Q: The target is a redoxin family protein from Burkholderiales: MNRRHALFGTVGLAGAGLGAWLAQRRHPAPAVEAPARPASAADAFWLSRFETLEGGELAARSLRGKPLLLNFWATWCAPCVRELPEIEQFLKSRPGWQGLGLAIDRKEAVQAFLGRLPLSLPLALGGVQGLELGRQLGNSQGGLPFSVVFDAGGQLFWRRLGALQSGELEAVAQALASGRPAPEAGKTGA

The starting minibinder is: MSEEQRRRYERIARRIVERYGPDYDGAMRDVMEEQRRLPTERPASQPGVVAFEVFERYMERERRRQ

The predicted pose of the binder on its target:
Amino acid sequence: MNRRHALFGTVGLAGAGLGAWLAQRRHPAPAVEAPARPASAADAFWLSRFETLEGGELAARSLRGKPLLLNFWATWCAPCVRELPEIEQFLKSRPGWQGLGLAIDRKEAVQAFLGRLPLSLPLALGGVQGLELGRQLGNSQGGLPFSVVFDAGGQLFWRRLGALQSGELEAVAQALASGRPAPEAGKTGA
Amino acid sequence: MSEEQRRRYERIARRIVERYGPDYDGAMRDVMEEQRRLPTERPASQPGVVAFEVFERYMERERRRQ
Repeated sequence: MNRRHALFGTVGLAGAGLGAWLAQRRHPAPAVEAPARPASAADAFWLSRFETLEGGELAARSLRGKPLLLNFWATWCAPCVRELPEIEQFLKSRPGWQGLGLAIDRKEAVQAFLGRLPLSLPLALGGVQGLELGRQLGNSQGGLPFSVVFDAGGQLFWRRLGALQSGELEAVAQALASGRPAPEAGKTGA
Repeated sequence: MSEEQRRRYERIARRIVERYGPDYDGAMRDVMEEQRRLPTERPASQPGVVAFEVFERYMERERRRQ
């Protein structure tokens, strides 16, 4: 009898099968680890969750897979309010895009506003968290409106501090669809 | 400079928010009216953003006192 073959056969079969099964079982417990810190400003947004106007929660990651227009606004911000119809029309004409209006405002003020001007743009409450995300996304000086476009892969493609210019969103969408660089903010594609 | 101007806006906002207390609509309306009198070299919404932050801190402080 070859004692070396018996040892390999017994230990190898039992050890390999048990080790693989135990390793699989132990992997489902990484939930005890602290949440990973965001690797980028875009990741900070995608890991975020926001309160909805109905009292529920919107996970930003639920908007992945399509280009996203993220608009930071408030009811007290006149230029924000003036550009909402253009944002609505842009998104309505582009079902391949997502939109989110992140309000730097209190829930009750936004609800009262919607009673006067209904919007189909998805909305959530940004609050103080939304201001921090805006700073991380490049709005270091603050101010509204602030618009951000992410591509379908979730990467930051374009940002704009201040009111959108006529045709600017269309130029951004055209550049994204063509694989061209994002246009400079404040300039419309000629 | 932008940080110095942010501190100026913050001082103005604190004065207004303390006058209005928990009256958010009144505070924001007054801040936006005061904003119209400021030089136009800054984005028009910066005082409002600072006031929103100041108001949220005020409400958080008041909640802790209760």

A: All structures and binding effects here are computed estimates that only experiments could confirm.

Q: What do p.Ser45Ile and p.Phe52Leu do together in the binder's third helix?

A: Ser45 rests against target Leu144 and hydrogen-bonds to its backbone, while Phe52 lies against target Ile104, Asp105, Gly127 and Val128. The mutant is a far poorer predicted binder than the starting design, which remains the running best. It has no reliable placement on the target, and neither edit can be singled out.

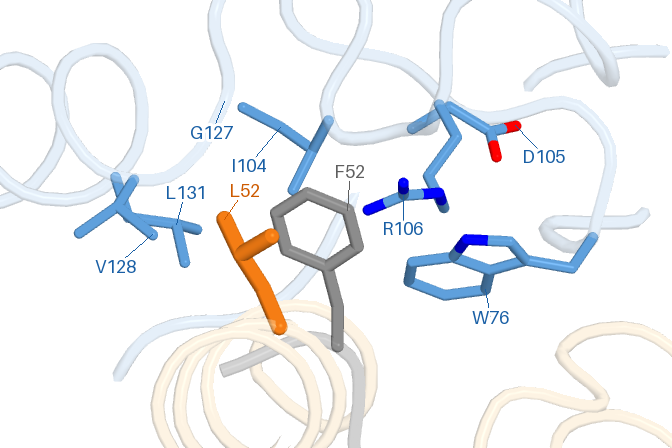
Binder p.Phe52Leu is overlaid on the earlier pose, with the old side chain gray, the new one orange, and target residues including Ile104 and Val128 blue. The close-ups each come from a single predicted structure, whose polar contacts are dashed; the text counts only contacts that most of the models share.

Q: What about p.Met32Arg, in the second helix?

A: Met32 touches target Trp76. With arginine, the modelled interaction gets much weaker. No dependable pose emerges, but a charged group may suit the tryptophan ring less well than nonpolar methionine does.

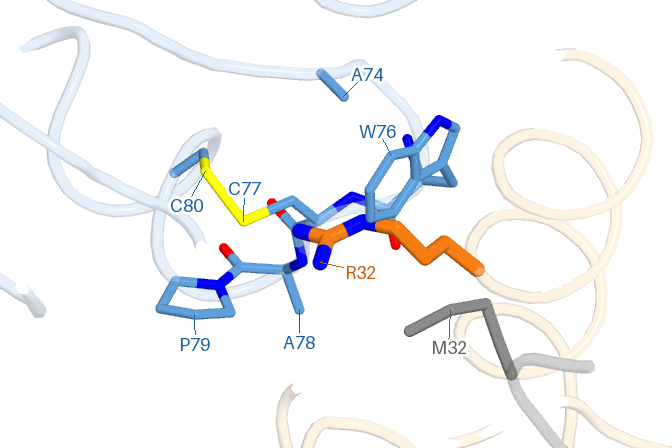
Binder p.Met32Arg is overlaid on the earlier pose near target Trp76, Cys77 and Pro79.

Q: And p.Val49Met, in the third helix?

A: Val49 sits among target Trp76, Leu131 and Leu144. This mutant scores about level with the running best, so valine stays. Methionine keeps those partners and adds target Ile104 and Gly142, suggesting that this hydrophobic patch accepts a longer side chain without rewarding it.

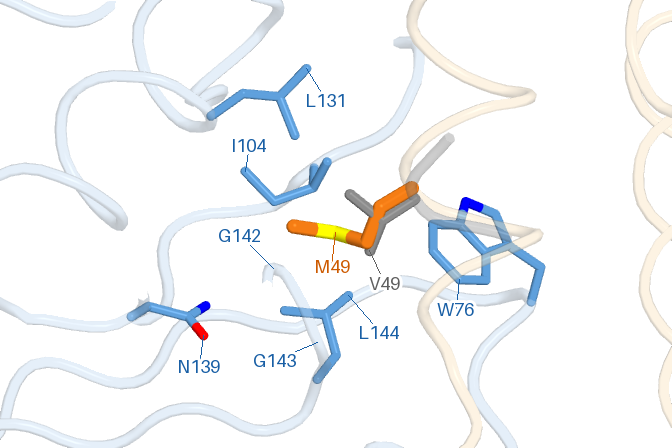
Binder p.Val49Met appears among target Trp76, Ile104, Leu131 and Leu144.

Q: How does p.Ser2Gln with p.Met28Leu fare?

A: Ser2, in a loop, has no lasting target contact, and Met28, in the second helix, leans on target Trp76. The pair scores far below the running best. Leu28 still meets Trp76, and Gln2 reaches target Gln141. Binder Glu56 loses its salt bridge to target Arg106 and gives way to binder Arg57 at target Val128. The lost bridge may contribute, though either edit could be responsible.

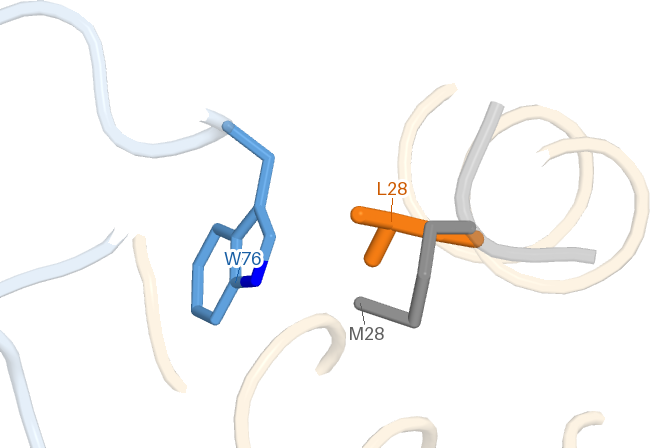
Binder p.Met28Leu is shown beside target Trp76, with the old binder overlaid on the new pose.

Q: What if p.Met28Phe is made alone?

A: This replaces the same methionine against target Trp76, and gives a much poorer predicted binder. Its placement is uncertain; perhaps a rigid ring cannot fit where flexible methionine does.

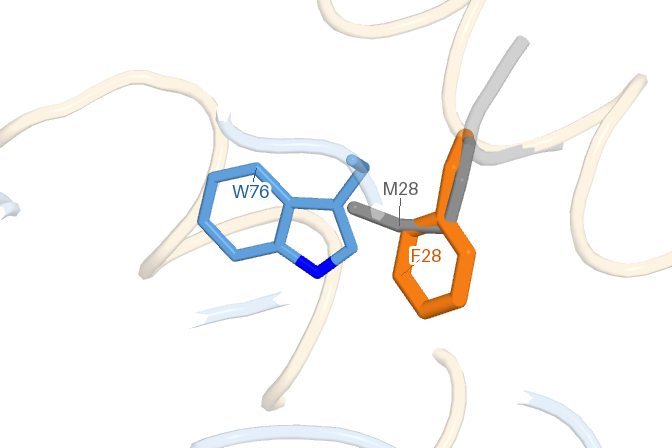
Binder p.Met28Phe is shown with target Trp76.

Q: What happens with p.Ser45Phe?

A: Ser45 supplies the hydrogen bond to target Leu144's backbone. The modelled interaction gets weaker. Phe45 finds no steady partner, and binder Gln46 loses its hydrogen bond to the backbone of target Gln141. The ring is probably too bulky for this close approach to the target loop.

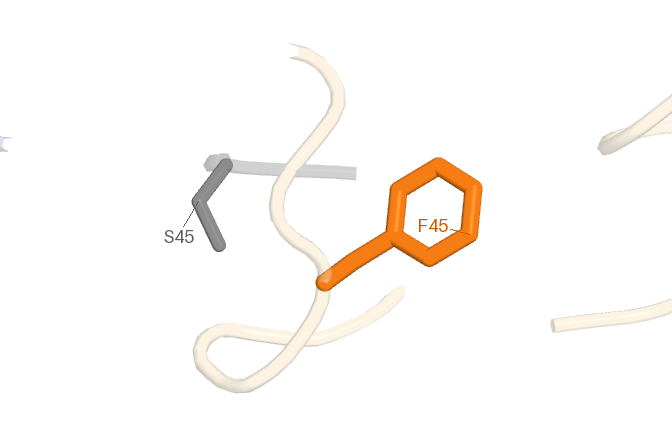
Binder p.Ser45Phe is shown with the old binder overlaid on the new pose.

Q: And p.Phe52Leu combined with p.Glu53Phe?

A: Phe52 covers the target patch around Ile104 and Val128, while its neighbour Glu53 touches target Leu131 and forms a salt bridge with target Arg135. The mutant scores below the running best. The binder shifts: Leu52 moves to target Trp76, Leu131, Gly142, Gly143 and Leu144, Phe53 has no stable contact, and binder Ser45 leaves Leu144. Losing both the original ring and the charge pair plausibly lets the helix slide.

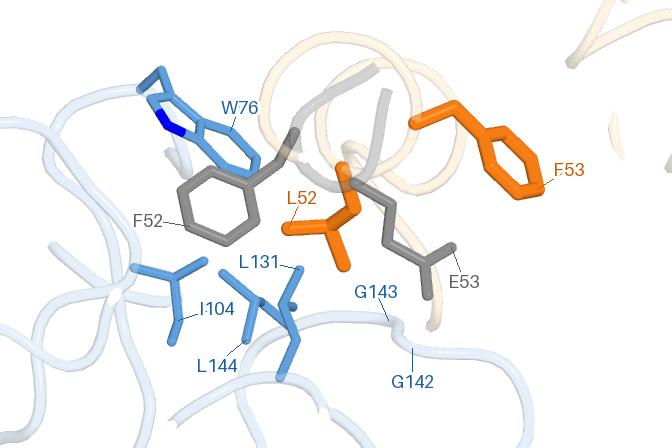
Binder p.Phe52Leu and p.Glu53Phe appear near target Trp76, Leu131 and Leu144, with the old binder overlaid on the new pose.

Q: What does p.Glu56Gln do?

A: Glu56, in the third helix, pairs with target Arg106 and touches target Val128. The result is a poorer predicted binder. Glutamine retains the Val128 contact but not the salt bridge. Since the two side chains are similar in size, the negative charge is probably what matters.

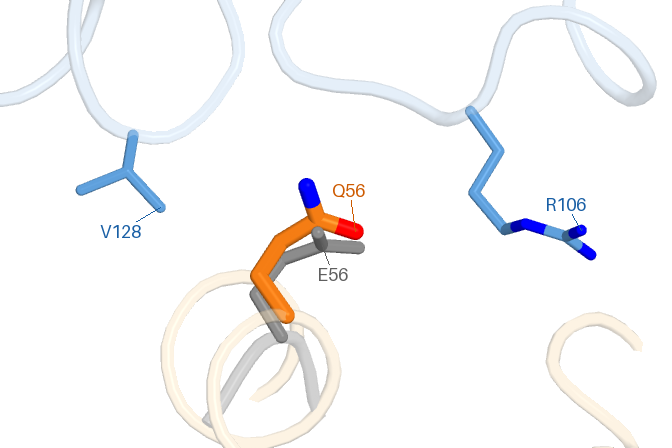
Binder p.Glu56Gln is shown with target Arg106 and Val128.

Q: How about p.Gln46His with p.Phe52Glu?

A: Gln46 hydrogen-bonds to target Gln141's backbone, and Phe52 covers the patch that includes target Ile104 and Asp105. The modelled interaction becomes far weaker, with no trustworthy pose. An acid on a largely nonpolar surface beside Asp105 is probably costly, but the histidine may contribute too.

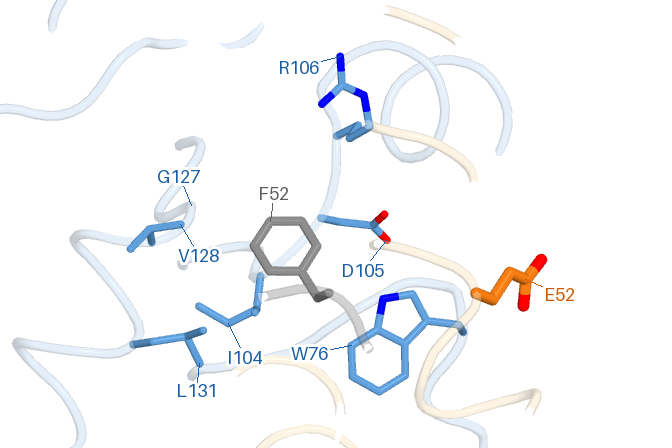
Binder p.Phe52Glu is overlaid on the earlier pose near target Ile104, Asp105 and Val128.

Q: What comes of p.Ser45Thr with p.Pro47Phe?

A: Both lie in the third helix, where Ser45 holds target Leu144 and Pro47 has no regular target partner. This mutant scores far above the starting design and becomes the running best, carrying both edits forward. Thr45 rests on Leu144 with a backbone-to-backbone hydrogen bond, while Phe47 makes no lasting contact. The contacts do not explain the gain. Threonine might fit more snugly, or replacing proline might steady the helix.

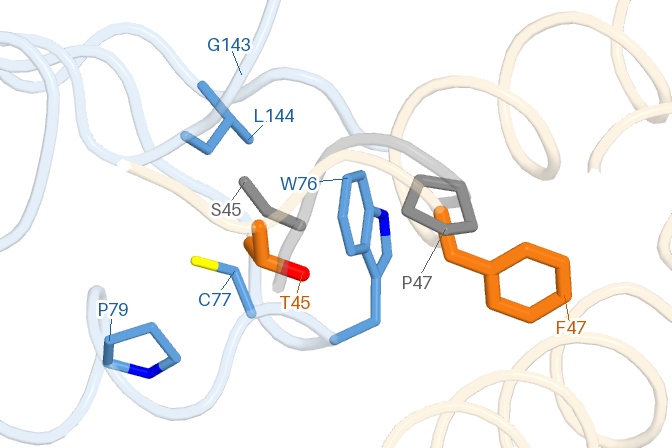
Binder p.Ser45Thr and p.Pro47Phe are shown with target Trp76, Pro79 and Leu144.

Q: On that background, what does p.Phe52Val do?

A: Here Phe52 spans target Trp76, Ile104, Asp105, Gly127 and Val128. Valine makes a far poorer predicted binder. It keeps only Trp76, a contact that binder Thr45 gains and binder Val49 loses. Valine seems too short to cover the patch, so being hydrophobic is probably not enough.

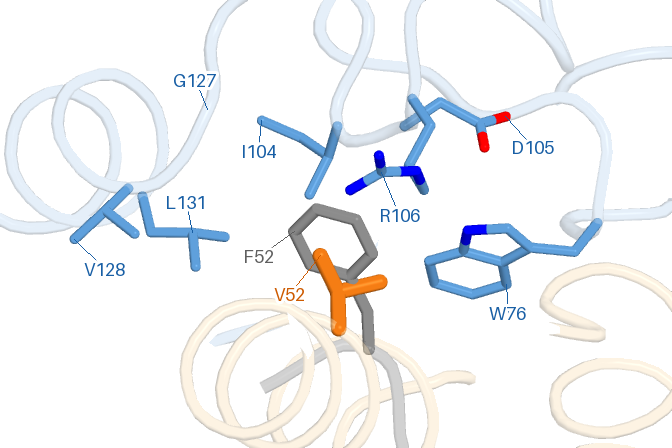
Binder p.Phe52Val appears among target Trp76, Ile104, Asp105 and Val128.

Q: And p.Met28Arg with p.Phe55Leu?

A: Met28 lies against target Trp76, and Phe55, in the third helix, against target Arg106. The mutant scores far below the running best. Arg28 hydrogen-bonds to target Thr75 but sits near the positive charge of target Arg116. Leu55 has no steady partner, and binder Tyr24 loses its hydrogen bond to Trp76. Repulsion and lost packing may together outweigh the new bonds.

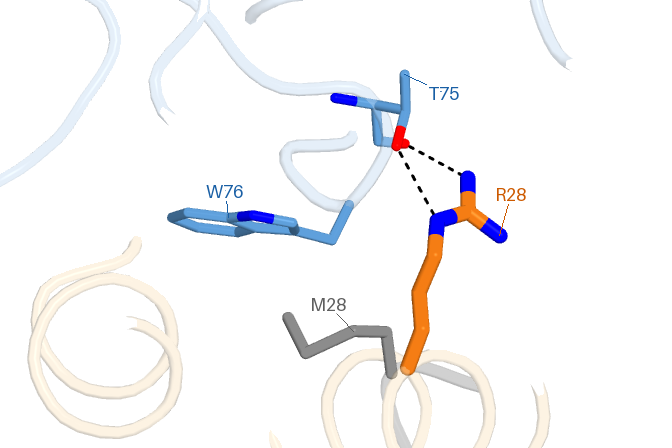
Binder p.Met28Arg appears beside target Thr75 and Trp76, with the old binder overlaid on the new pose.

Q: What about p.Val17Leu with p.Met59Leu?

A: Val17, in the first helix, makes no consistent target contact, and Met59, in the third, only grazes target Arg106. The modelled interaction gets weaker. The leucines behave much the same way, yet binder Tyr24 loses target Ala109 and binder Phe55 loses Arg106. Altered packing within the binder may be reaching the interface indirectly.

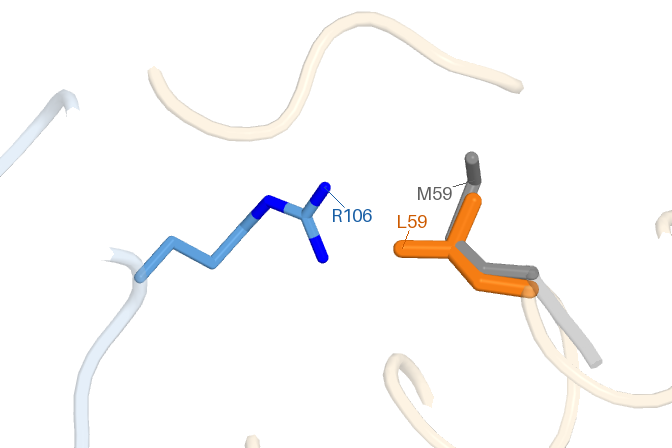
Binder p.Met59Leu is shown with target Arg106.

Q: How does p.Met32Ile fare alongside p.Glu56Gln?

A: Met32 contacts target Trp76, and Glu56 contacts target Arg106 and Val128. This is a poorer predicted binder than the running best. Ile32 keeps Trp76 and Gln56 keeps Val128, but the salt bridge disappears, as does binder Tyr24's contact with target Ala109. Given the earlier p.Glu56Gln result, the missing charge could account for this, leaving isoleucine's effect unclear.

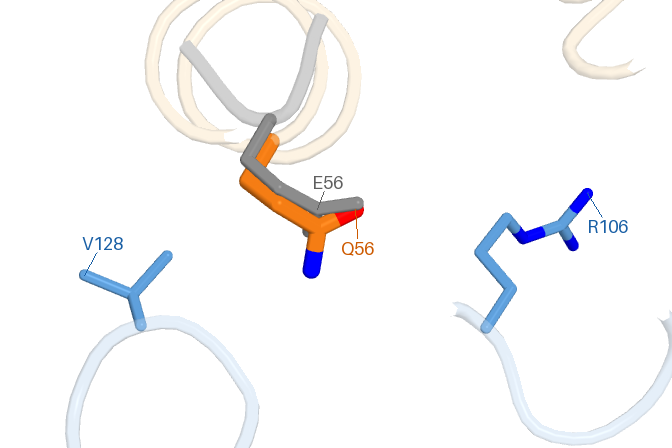
Binder p.Glu56Gln appears beside target Arg106 and Val128.

Q: What if p.Phe52Leu and p.Phe55Leu come together?

A: Phe52 stretches from target Trp76 across the Ile104 and Val128 patch, and Phe55 leans on target Arg106. The modelled interaction gets much weaker. In a shifted pose, Leu52 retains only Trp76 and Val128, Leu55 loses contact, and hydrogen bonds from binder Tyr24 to Trp76 and binder Gln46 to target Gln141 vanish. The broad rings probably help seat the helix in a way leucines cannot.

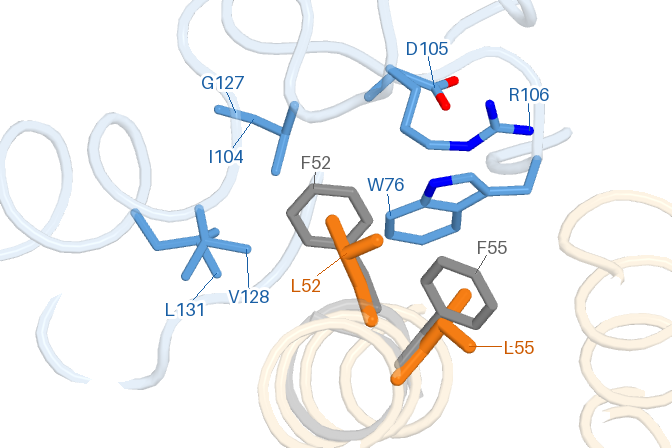
Binder p.Phe52Leu and p.Phe55Leu are shown with target Trp76, Ile104, Arg106 and Val128.

Q: What happens with p.Pro43Ala?

A: Pro43, early in the third helix, touches target Leu161. The mutant is a better predicted binder and becomes the running best. Ala43 itself has no steady contact, but binder Gln35 now hydrogen-bonds to target Trp76's backbone, and binder Glu41 meets target Pro79 and forms a salt bridge with target Arg82. Binder Tyr24 loses its bond to Trp76, and binder Val49 loses target Gly142. Removing proline may let this end of the helix settle closer to the target.

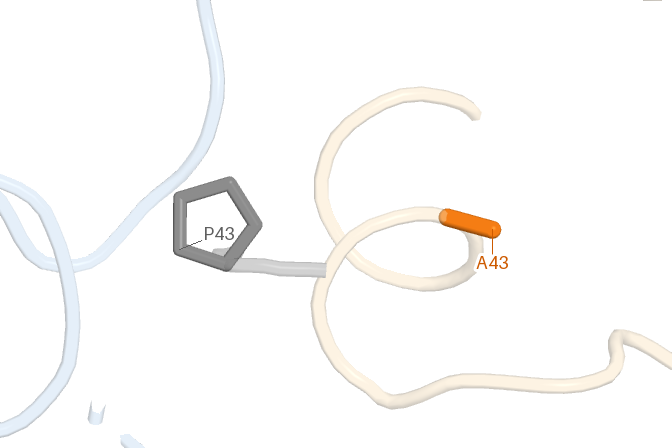
Binder p.Pro43Ala is shown with the old binder overlaid on the new pose.

Q: And p.Gly48Met with p.Glu56Tyr?

A: Gly48, in the third helix, just brushes target Trp76, while Glu56 pairs with target Arg106 and touches target Val128. The mutant scores far below the running best. It docks differently, with Met48 on target Gly142 and Tyr56 against target Trp76, Arg106 and Ala109. Added bulk and the lost charge could each disfavor the earlier arrangement.

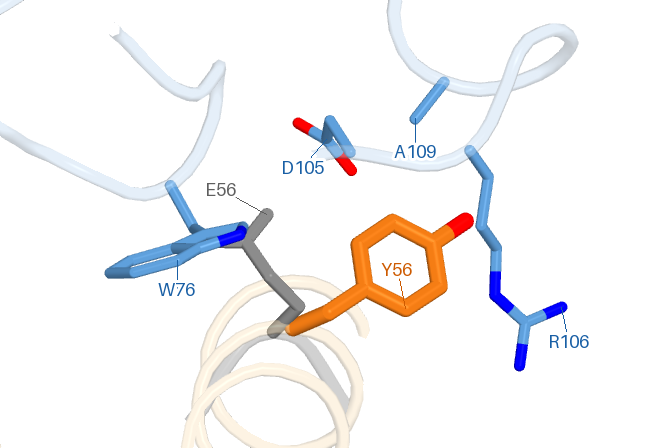
Binder p.Glu56Tyr appears near target Trp76, Arg106 and Ala109, with the old binder overlaid on the new pose.

Q: What does p.Glu53Leu do?

A: Glu53 lies against target Leu131 and pairs with target Arg135. The modelled interaction gets far weaker. Leu53 holds neither partner and the pose shifts, bringing binder Phe52 onto Leu131 and breaking binder Gln35's bond to target Trp76. The mutant containing p.Glu53Phe also shifts, so the salt bridge may help keep the helix in register.

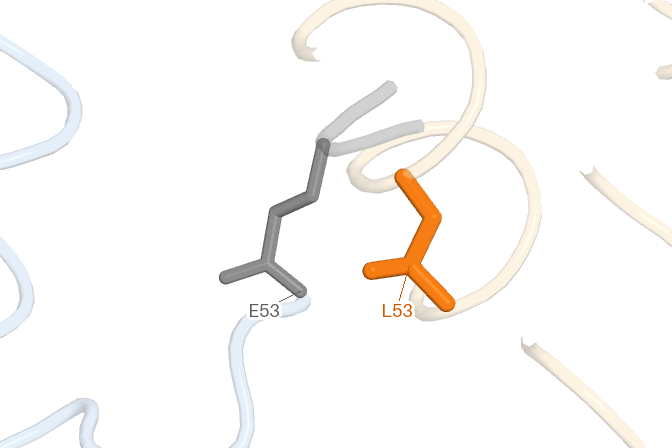
Binder p.Glu53Leu is shown with the old binder overlaid on the new pose.

Q: Which design is best overall?

A: The one carrying p.Pro43Ala, p.Ser45Thr and p.Pro47Phe is a far better predicted binder than the start, with a confidently modelled interface. Its sequence is: MSEEQRRRYERIARRIVERYGPDYDGAMRDVMEEQRRLPTERAATQFGVVAFEVFERYMERERRRQ

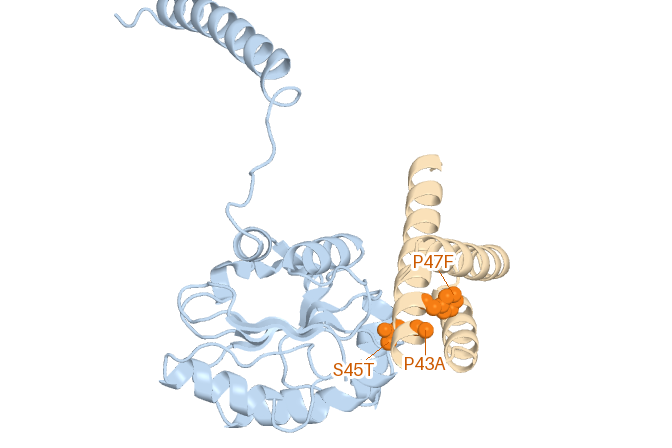
The final complex shows the target in pale blue and the binder in pale orange, with side chains changed from the start as orange spheres.

Q: What does this target want from a binder?

A: The predictions favor a nonpolar centre: binder Met28 and Met32 against target Trp76, valine or methionine at binder position 49 by target Leu131 and Leu144, and binder Phe52 across target Ile104 and Val128. Around it, they favor glutamates at binder positions 53 and 56, facing target Arg135 and Arg106. The best model also pairs binder Glu41 with target Arg82, sets the rings of binder Tyr24 and Phe55 against Arg106, and bonds binder Gln46 to target Gln141's backbone.

Early in the binder's third helix, they favor alanine over proline at 43, and a small threonine at 45 together with phenylalanine in place of proline at 47. They disfavor shrinking Phe52, removing the charge at 53 or 56, arginine at 32, and a bulky ring at 28 or 45. Arginine at 28, leucine at 55 and an acid at 52 also look unpromising, though each appears only alongside another edit.